The site on this bacterial cupin domain-containing protein poses a problem of mixed chemistry. Its strands and loops scatter acidic and basic side chains among glycines, valines and other nonpolar residues, and a 93-residue minibinder has to accommodate them all. Every structure and binding outcome here comes from computer prediction, not from measurement.

Target sequence: MFVMNEEGKKFDLKEGIHSTIKGFGGGLMAVENKFEEGAVAPDHKHVHEQIAYIVSGEFEFSLNGEKRLLKAGDSLYAASQEEHGCVCIKAGTVLDVFSPQREDFLQR

Starting binder: MSEEEEEEVIRQMLRRERSFTVPSAMRFAKRSLRRFARRNGLPPSEAEEVIRLMEEQGGRGIQIAANPDYIAEEYGLSPEELLRLLARALAES

All mutations are in the binder, and each variant is made from and compared with the parent, the best design up to that point.

Ala66, in helix 4, rests against target Val40. Does the Ala66 to Arg variant lose or gain predicted affinity?

Result: It loses a great deal and is dropped. No reliable binding pose emerges, perhaps because a long, charged side chain cannot fit where a methyl group sat.

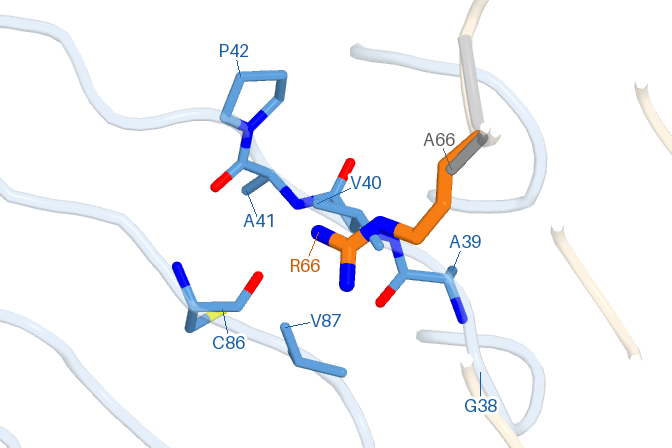
Ala66 to Arg laid onto the parent's pose near target Val40 and Pro42, with the old side chain gray, the new one orange and target residues blue. The close-ups each come from a single predicted structure, whose polar contacts are dashed; the discussion ignores those that don't recur across predictions.

Loop residue Ser19 makes a backbone hydrogen bond to target Lys67. The binder's Asn67 touches target Lys14 and hydrogen-bonds to the backbone of Glu15 and Val40. How does Ser19 to Pro with Asn67 to Lys stack up in predicted binding?

Result: Far behind the parent, with no trustworthy pose. Proline lacks a backbone NH and lysine cannot copy an amide's hydrogen bonding, so either could be responsible.

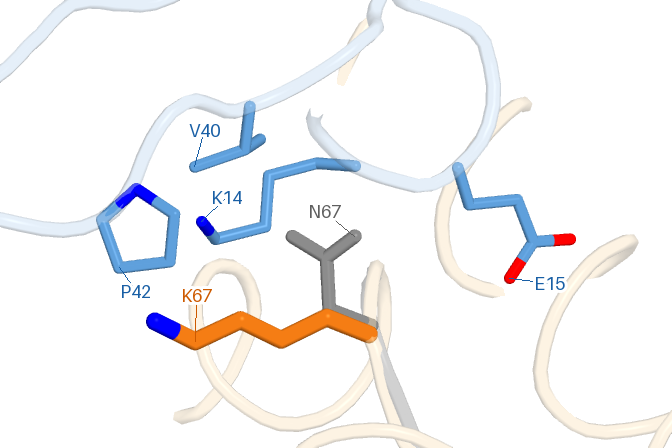
Asn67 to Lys laid onto the parent's pose, with target Lys14, Glu15 and Val40.

Asp69, in helix 5, lies near the similarly charged target Glu15. Does Asp69 to Arg raise, lower or preserve predicted binding?

Result: It raises it, and the variant becomes the parent. Arg69 forms a salt bridge with Glu15, which loses its hydrogen bond to binder Ser32. Binder Arg18, Val22 and Tyr70 also gain contacts. Relief of charge repulsion is a likely cause.

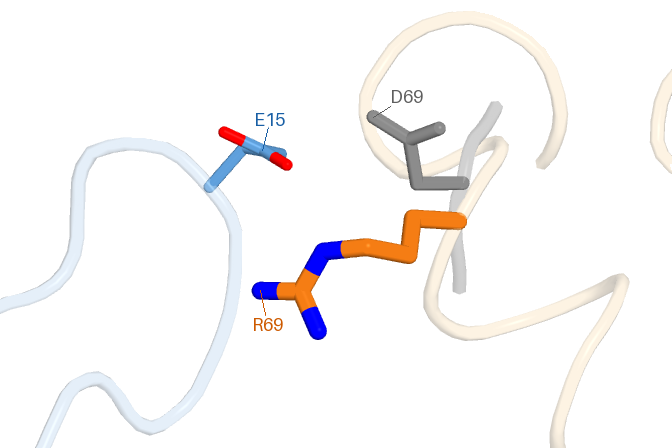
Asp69 to Arg beside target Glu15.

Tyr70, also in helix 5, lies against target Leu13, Lys14 and Glu15. Could Tyr70 to Phe weaken the modelled interaction?

Result: Unlikely; it stays similar, and the parent stands. Phenylalanine touches the same residues, suggesting that the hydroxyl adds little.

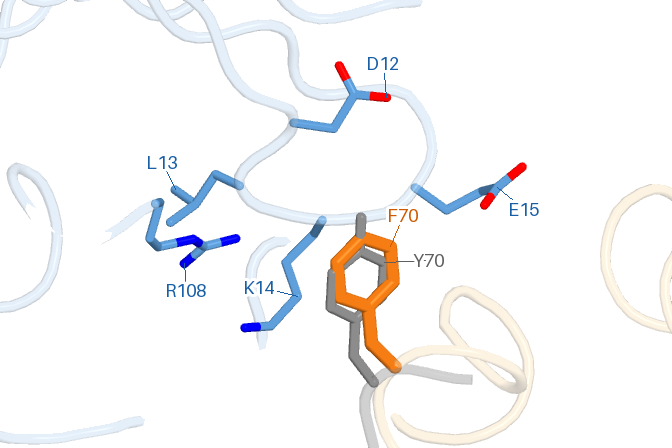
Tyr70 to Phe with target Leu13, Lys14 and Glu15.

Loop residue Phe20 contacts target Val87. What would you expect Phe20 to Trp to do to binding strength, if anything?

Result: Probably nothing; the prediction is about level, so Phe20 stays. Tryptophan additionally reaches target Glu60, Ser62, Lys67 and Cys86, while binder Arg18 leaves target Gly65. Wider contact need not mean a better fit.

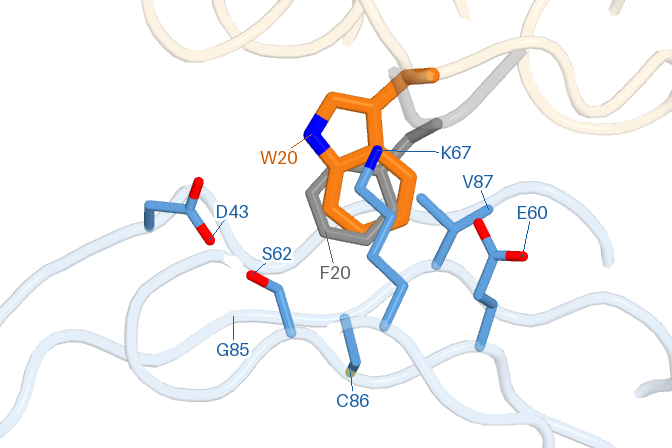
Phe20 to Trp with target Glu60, Ser62, Lys67, Cys86 and Val87.

Ser24, in helix 2, touches target Glu37. Gln63, in helix 4, touches target Val40 and Pro42 and hydrogen-bonds to the side chain and backbone of Asp43. Does Ser24 to Ala with Gln63 to Glu lose or gain predicted affinity?

Result: It gains, and both mutations are carried forward. Ala24 still meets Glu37, Glu63 keeps only Val40, and binder Arg18 loses target Gly65. These contacts do not explain the gain, and neither mutation can be credited alone.

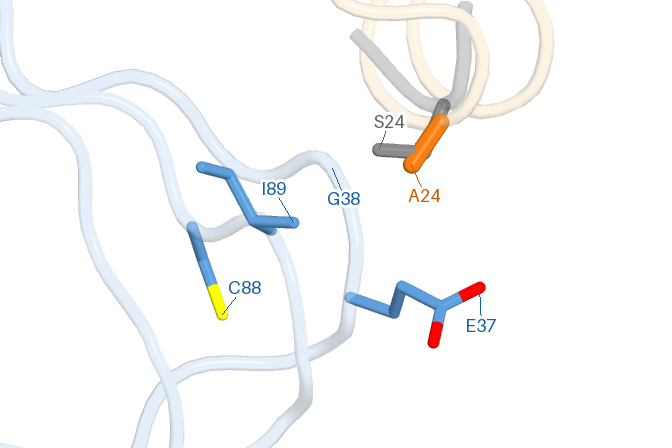
Ser24 to Ala with target Glu37, Gly38, Cys88 and Ile89.

Val22, in a loop, sits against target Val87 and Ile89. How does Val22 to Ile compare with the parent in predicted binding?

Result: Roughly level, and it is not kept. Isoleucine holds both contacts and adds target Glu60, while binder Arg16 loses its salt bridge to target Glu83. Either branched side chain seems to suit this nonpolar patch.

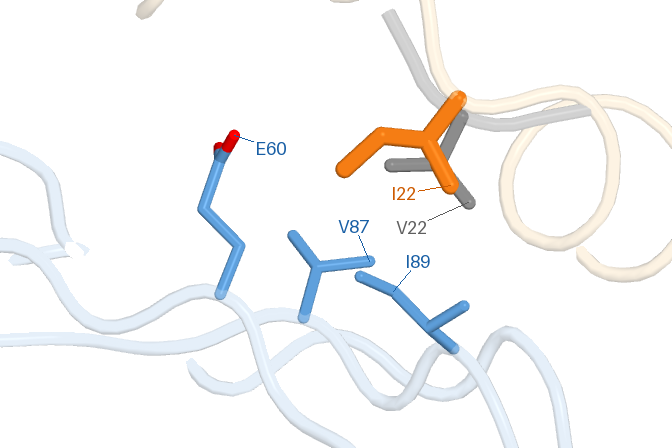
Val22 to Ile with target Glu60, Val87 and Ile89.

Ser19 still meets target Lys67 through a backbone hydrogen bond. Does Ser19 to Tyr raise, lower or preserve predicted binding?

Result: It raises it, giving a new parent. Tyrosine lies against target Ser62, Gly85, Cys86 and Val87, and hydrogen-bonds to Asp43 and the backbone of Ser62, Gly85 and Cys86. The ring probably covers strand surface that serine could not reach.

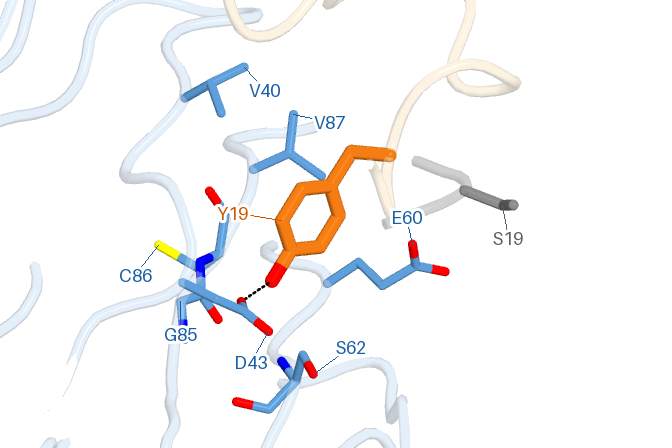
Ser19 to Tyr with target Asp43, Ser62, Gly85, Cys86 and Val87.

In helix 2, Ala25 grazes target Gly38, Val40 and Val87, while Phe28 covers target Glu15, Gly16, Gly38 and Ala39. Could Ala25 to Leu with Phe28 to Met weaken the modelled interaction?

Result: Yes, severely, and both are discarded. The variant has no dependable pose. Leucine may crowd the helix away from the target, or methionine may be a poor substitute for a flat ring.

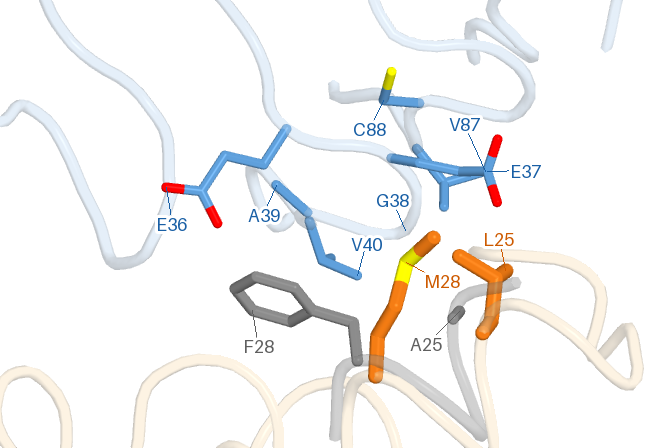
Ala25 to Leu and Phe28 to Met laid onto the parent's pose, with target Gly38, Ala39, Val40 and Val87.

In the current parent, Tyr70 touches target Lys14 and Glu15. What would you expect Tyr70 to Phe to do to binding in this setting?

Result: Probably nothing; the prediction is again about even, and tyrosine remains. Phenylalanine keeps only Lys14, so the contact with Glu15 appears dispensable.

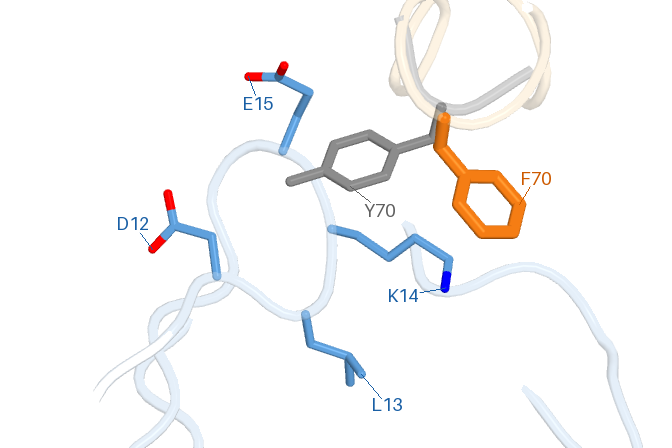
Tyr70 to Phe with target Asp12, Leu13, Lys14 and Glu15.

Ala66 continues to rest on target Val40. Does the Ala66 to His variant lose or gain predicted affinity?

Result: It loses heavily and is set aside. Histidine touches target Ala39 and Val40 and hydrogen-bonds to the Gly38 backbone. Binder Phe28 gains target Glu36, and Tyr70 loses Glu15. As with arginine, bulk may disturb a close fit, despite the added contacts.

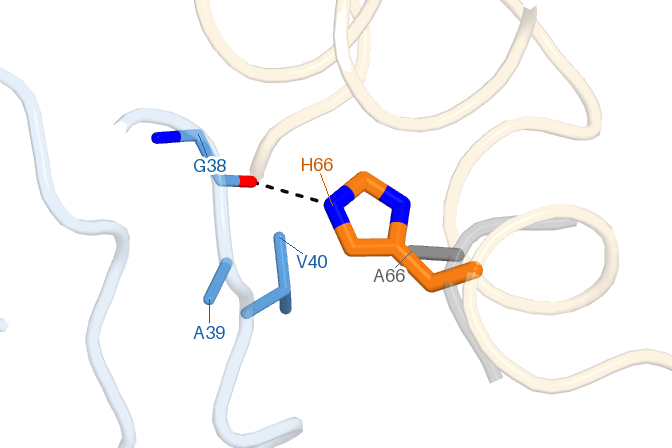
Ala66 to His with target Gly38, Ala39 and Val40.

Arg69 forms a salt bridge with target Glu15. How does Arg69 to Gly stack up in predicted binding?

Result: Roughly level, so arginine stays. Glycine makes no lasting target contact, while binder Tyr70 gains a hydrogen bond to the backbone of target Asp12. The earlier gain at position 69 may therefore owe more to removing aspartate than to forming the bridge.

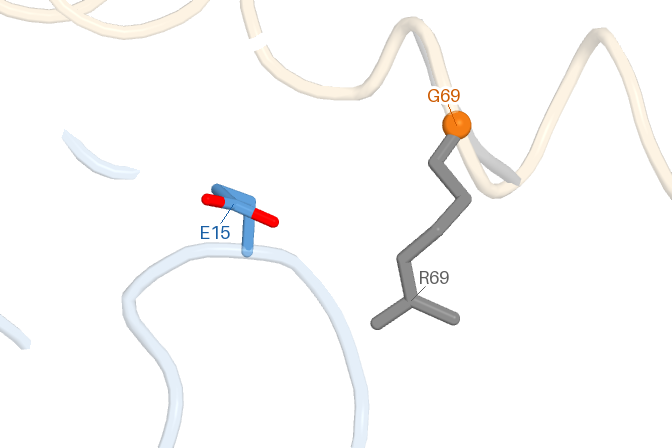
Arg69 to Gly beside target Glu15.

Ala24 makes only glancing contact with target Glu37, Gly38, Cys88 and Ile89. Does Ala24 to Val raise, lower or preserve predicted binding?

Result: It lowers it sharply, leaving no convincing pose, and alanine is retained. Serine and alanine both fit here, so branched valine is probably too wide. It is also less favorable in a helix.

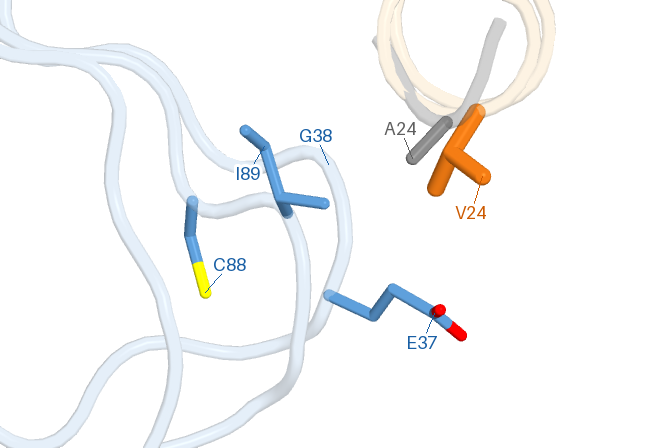
Ala24 to Val laid onto the parent's pose, with target Glu37, Gly38, Cys88 and Ile89.

Tyr19 lies against target Ser62, Gly85, Cys86 and Val87, hydrogen-bonding to Asp43 and nearby backbone. Could Tyr19 to Phe weaken the modelled interaction?

Result: Unlikely; it comes out stronger and becomes the parent. Phenylalanine gives up the hydrogen bonds but keeps the other contacts and adds target Glu60, Phe61 and Lys67. The ring seems to be what matters, and it may settle better without a hydroxyl to satisfy.

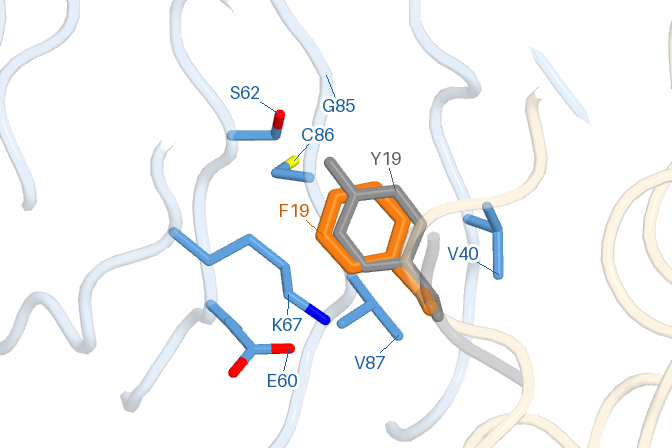
Tyr19 to Phe with target Glu60, Ser62, Lys67, Gly85, Cys86 and Val87.

Phe28 spans target Glu15, Gly16, Gly38 and Ala39. What would you expect Phe28 to Ile to do to binding strength?

Result: Probably weaken it; the predicted loss is large, and the parent holds. Isoleucine misses Gly16. Binder Ala24, Ala25 and Arg31 gain contacts, but Phe19 loses target Phe61, Ser62 and Lys67. Glycines leave backbone exposed, which a flat ring likely covers better than a branched chain.

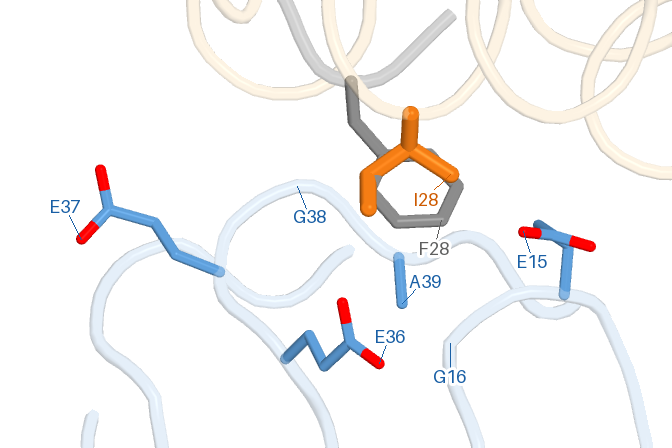
Phe28 to Ile with target Glu15, Gly16, Gly38 and Ala39.

Ala66 contacts target Val40, and Arg69 now only brushes target Glu15. Does Ala66 to Val with Arg69 to Gln lose or gain predicted affinity?

Result: It loses substantially, and neither is kept. Val66 still touches Val40, while Gln69 has no persistent partner. Binder Glu63 and Asn67 lose their hold on Val40 and Phe19 loses target Lys67, although Arg18 gains target Asp43. Since position 69 tolerated glycine, crowding at 66 is the likelier cause, though this pair does not isolate it.

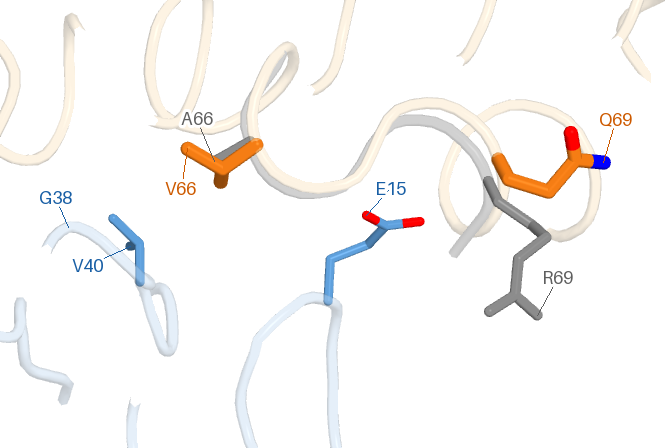
Ala66 to Val and Arg69 to Gln with target Glu15, Gly38 and Val40.

Phe28 covers target Glu15, Gly16, Gly38 and Ala39, and Tyr70 lies along target Leu13, Lys14 and Glu15. How does Phe28 to Ala with Tyr70 to Asp compare in predicted binding?

Result: Far behind the parent, which stays. Ala28 reaches only Gly38, and Asp70 just skims Lys14. Binder Ala24 and Ser32 gain contacts, but Phe19 loses target Phe61 and Lys67. Removing both rings probably uncovers too much surface, though their shares cannot be separated.

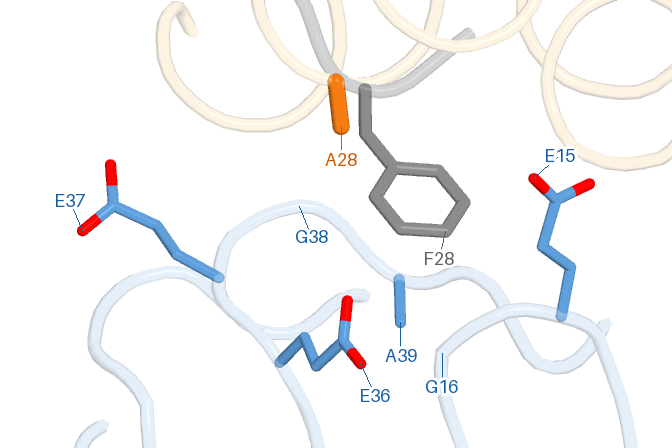
Phe28 to Ala with target Glu15, Gly16, Gly38 and Ala39.

Glu63 rests against target Val40. Does Glu63 to Lys raise, lower or preserve predicted binding?

Result: It lowers it greatly and is not adopted. Lys63 still touches Val40 but brings a positive charge close to target Lys67, and binder Phe19 loses target Glu60, Phe61 and Lys67. Repulsion may unsettle the ring's seat.

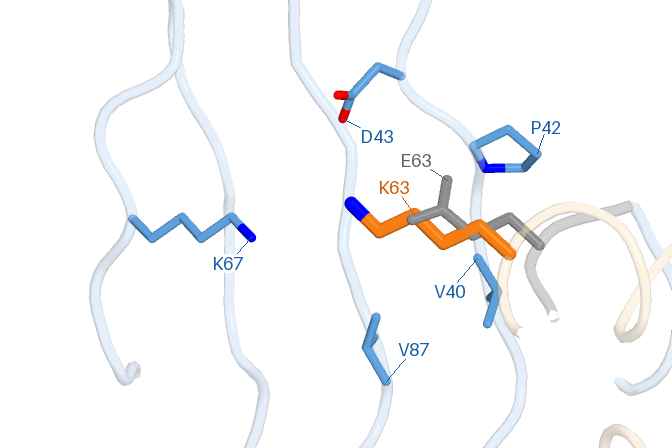
Glu63 to Lys with target Val40, Asp43 and Lys67.

The best design overall is the Tyr19 to Phe variant, predicted to bind far better than the start and with a confidently modelled interface. Altogether it carries Ser19 to Phe, Ser24 to Ala, Gln63 to Glu and Asp69 to Arg.

Final binder: MSEEEEEEVIRQMLRRERFFTVPAAMRFAKRSLRRFARRNGLPPSEAEEVIRLMEEQGGRGIEIAANPRYIAEEYGLSPEELLRLLARALAES

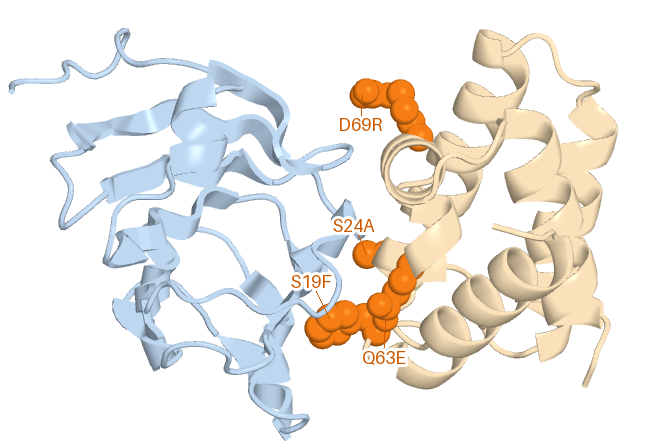
The final complex, with the target pale blue, the binder pale orange and side chains that differ from the start as orange spheres.

The predictions favor aromatic rings on two parts of this target: phenylalanine at binder position 19, against the strands around Ser62 and Gly85 to Val87, and phenylalanine at 28, over Gly16, Gly38 and Ala39. Binder position 70 accepts tyrosine or phenylalanine beside target Lys14, and 22 accepts valine or isoleucine against target Val87 and Ile89. Around these, binder Arg18, Arg27 and Arg35 pair with target Asp43, Glu37 and Glu15 respectively, and Asn67 hydrogen-bonds to target backbone, although none was tested alone.

The predictions also favor small side chains, such as alanine, at binder positions 24 and 66, and possibly 25, where the helices approach the target closely. They argue against adding bulk there, removing the ring at 28, placing an acid at 69 beside target Glu15, or placing a positive charge at 63 near target Lys67.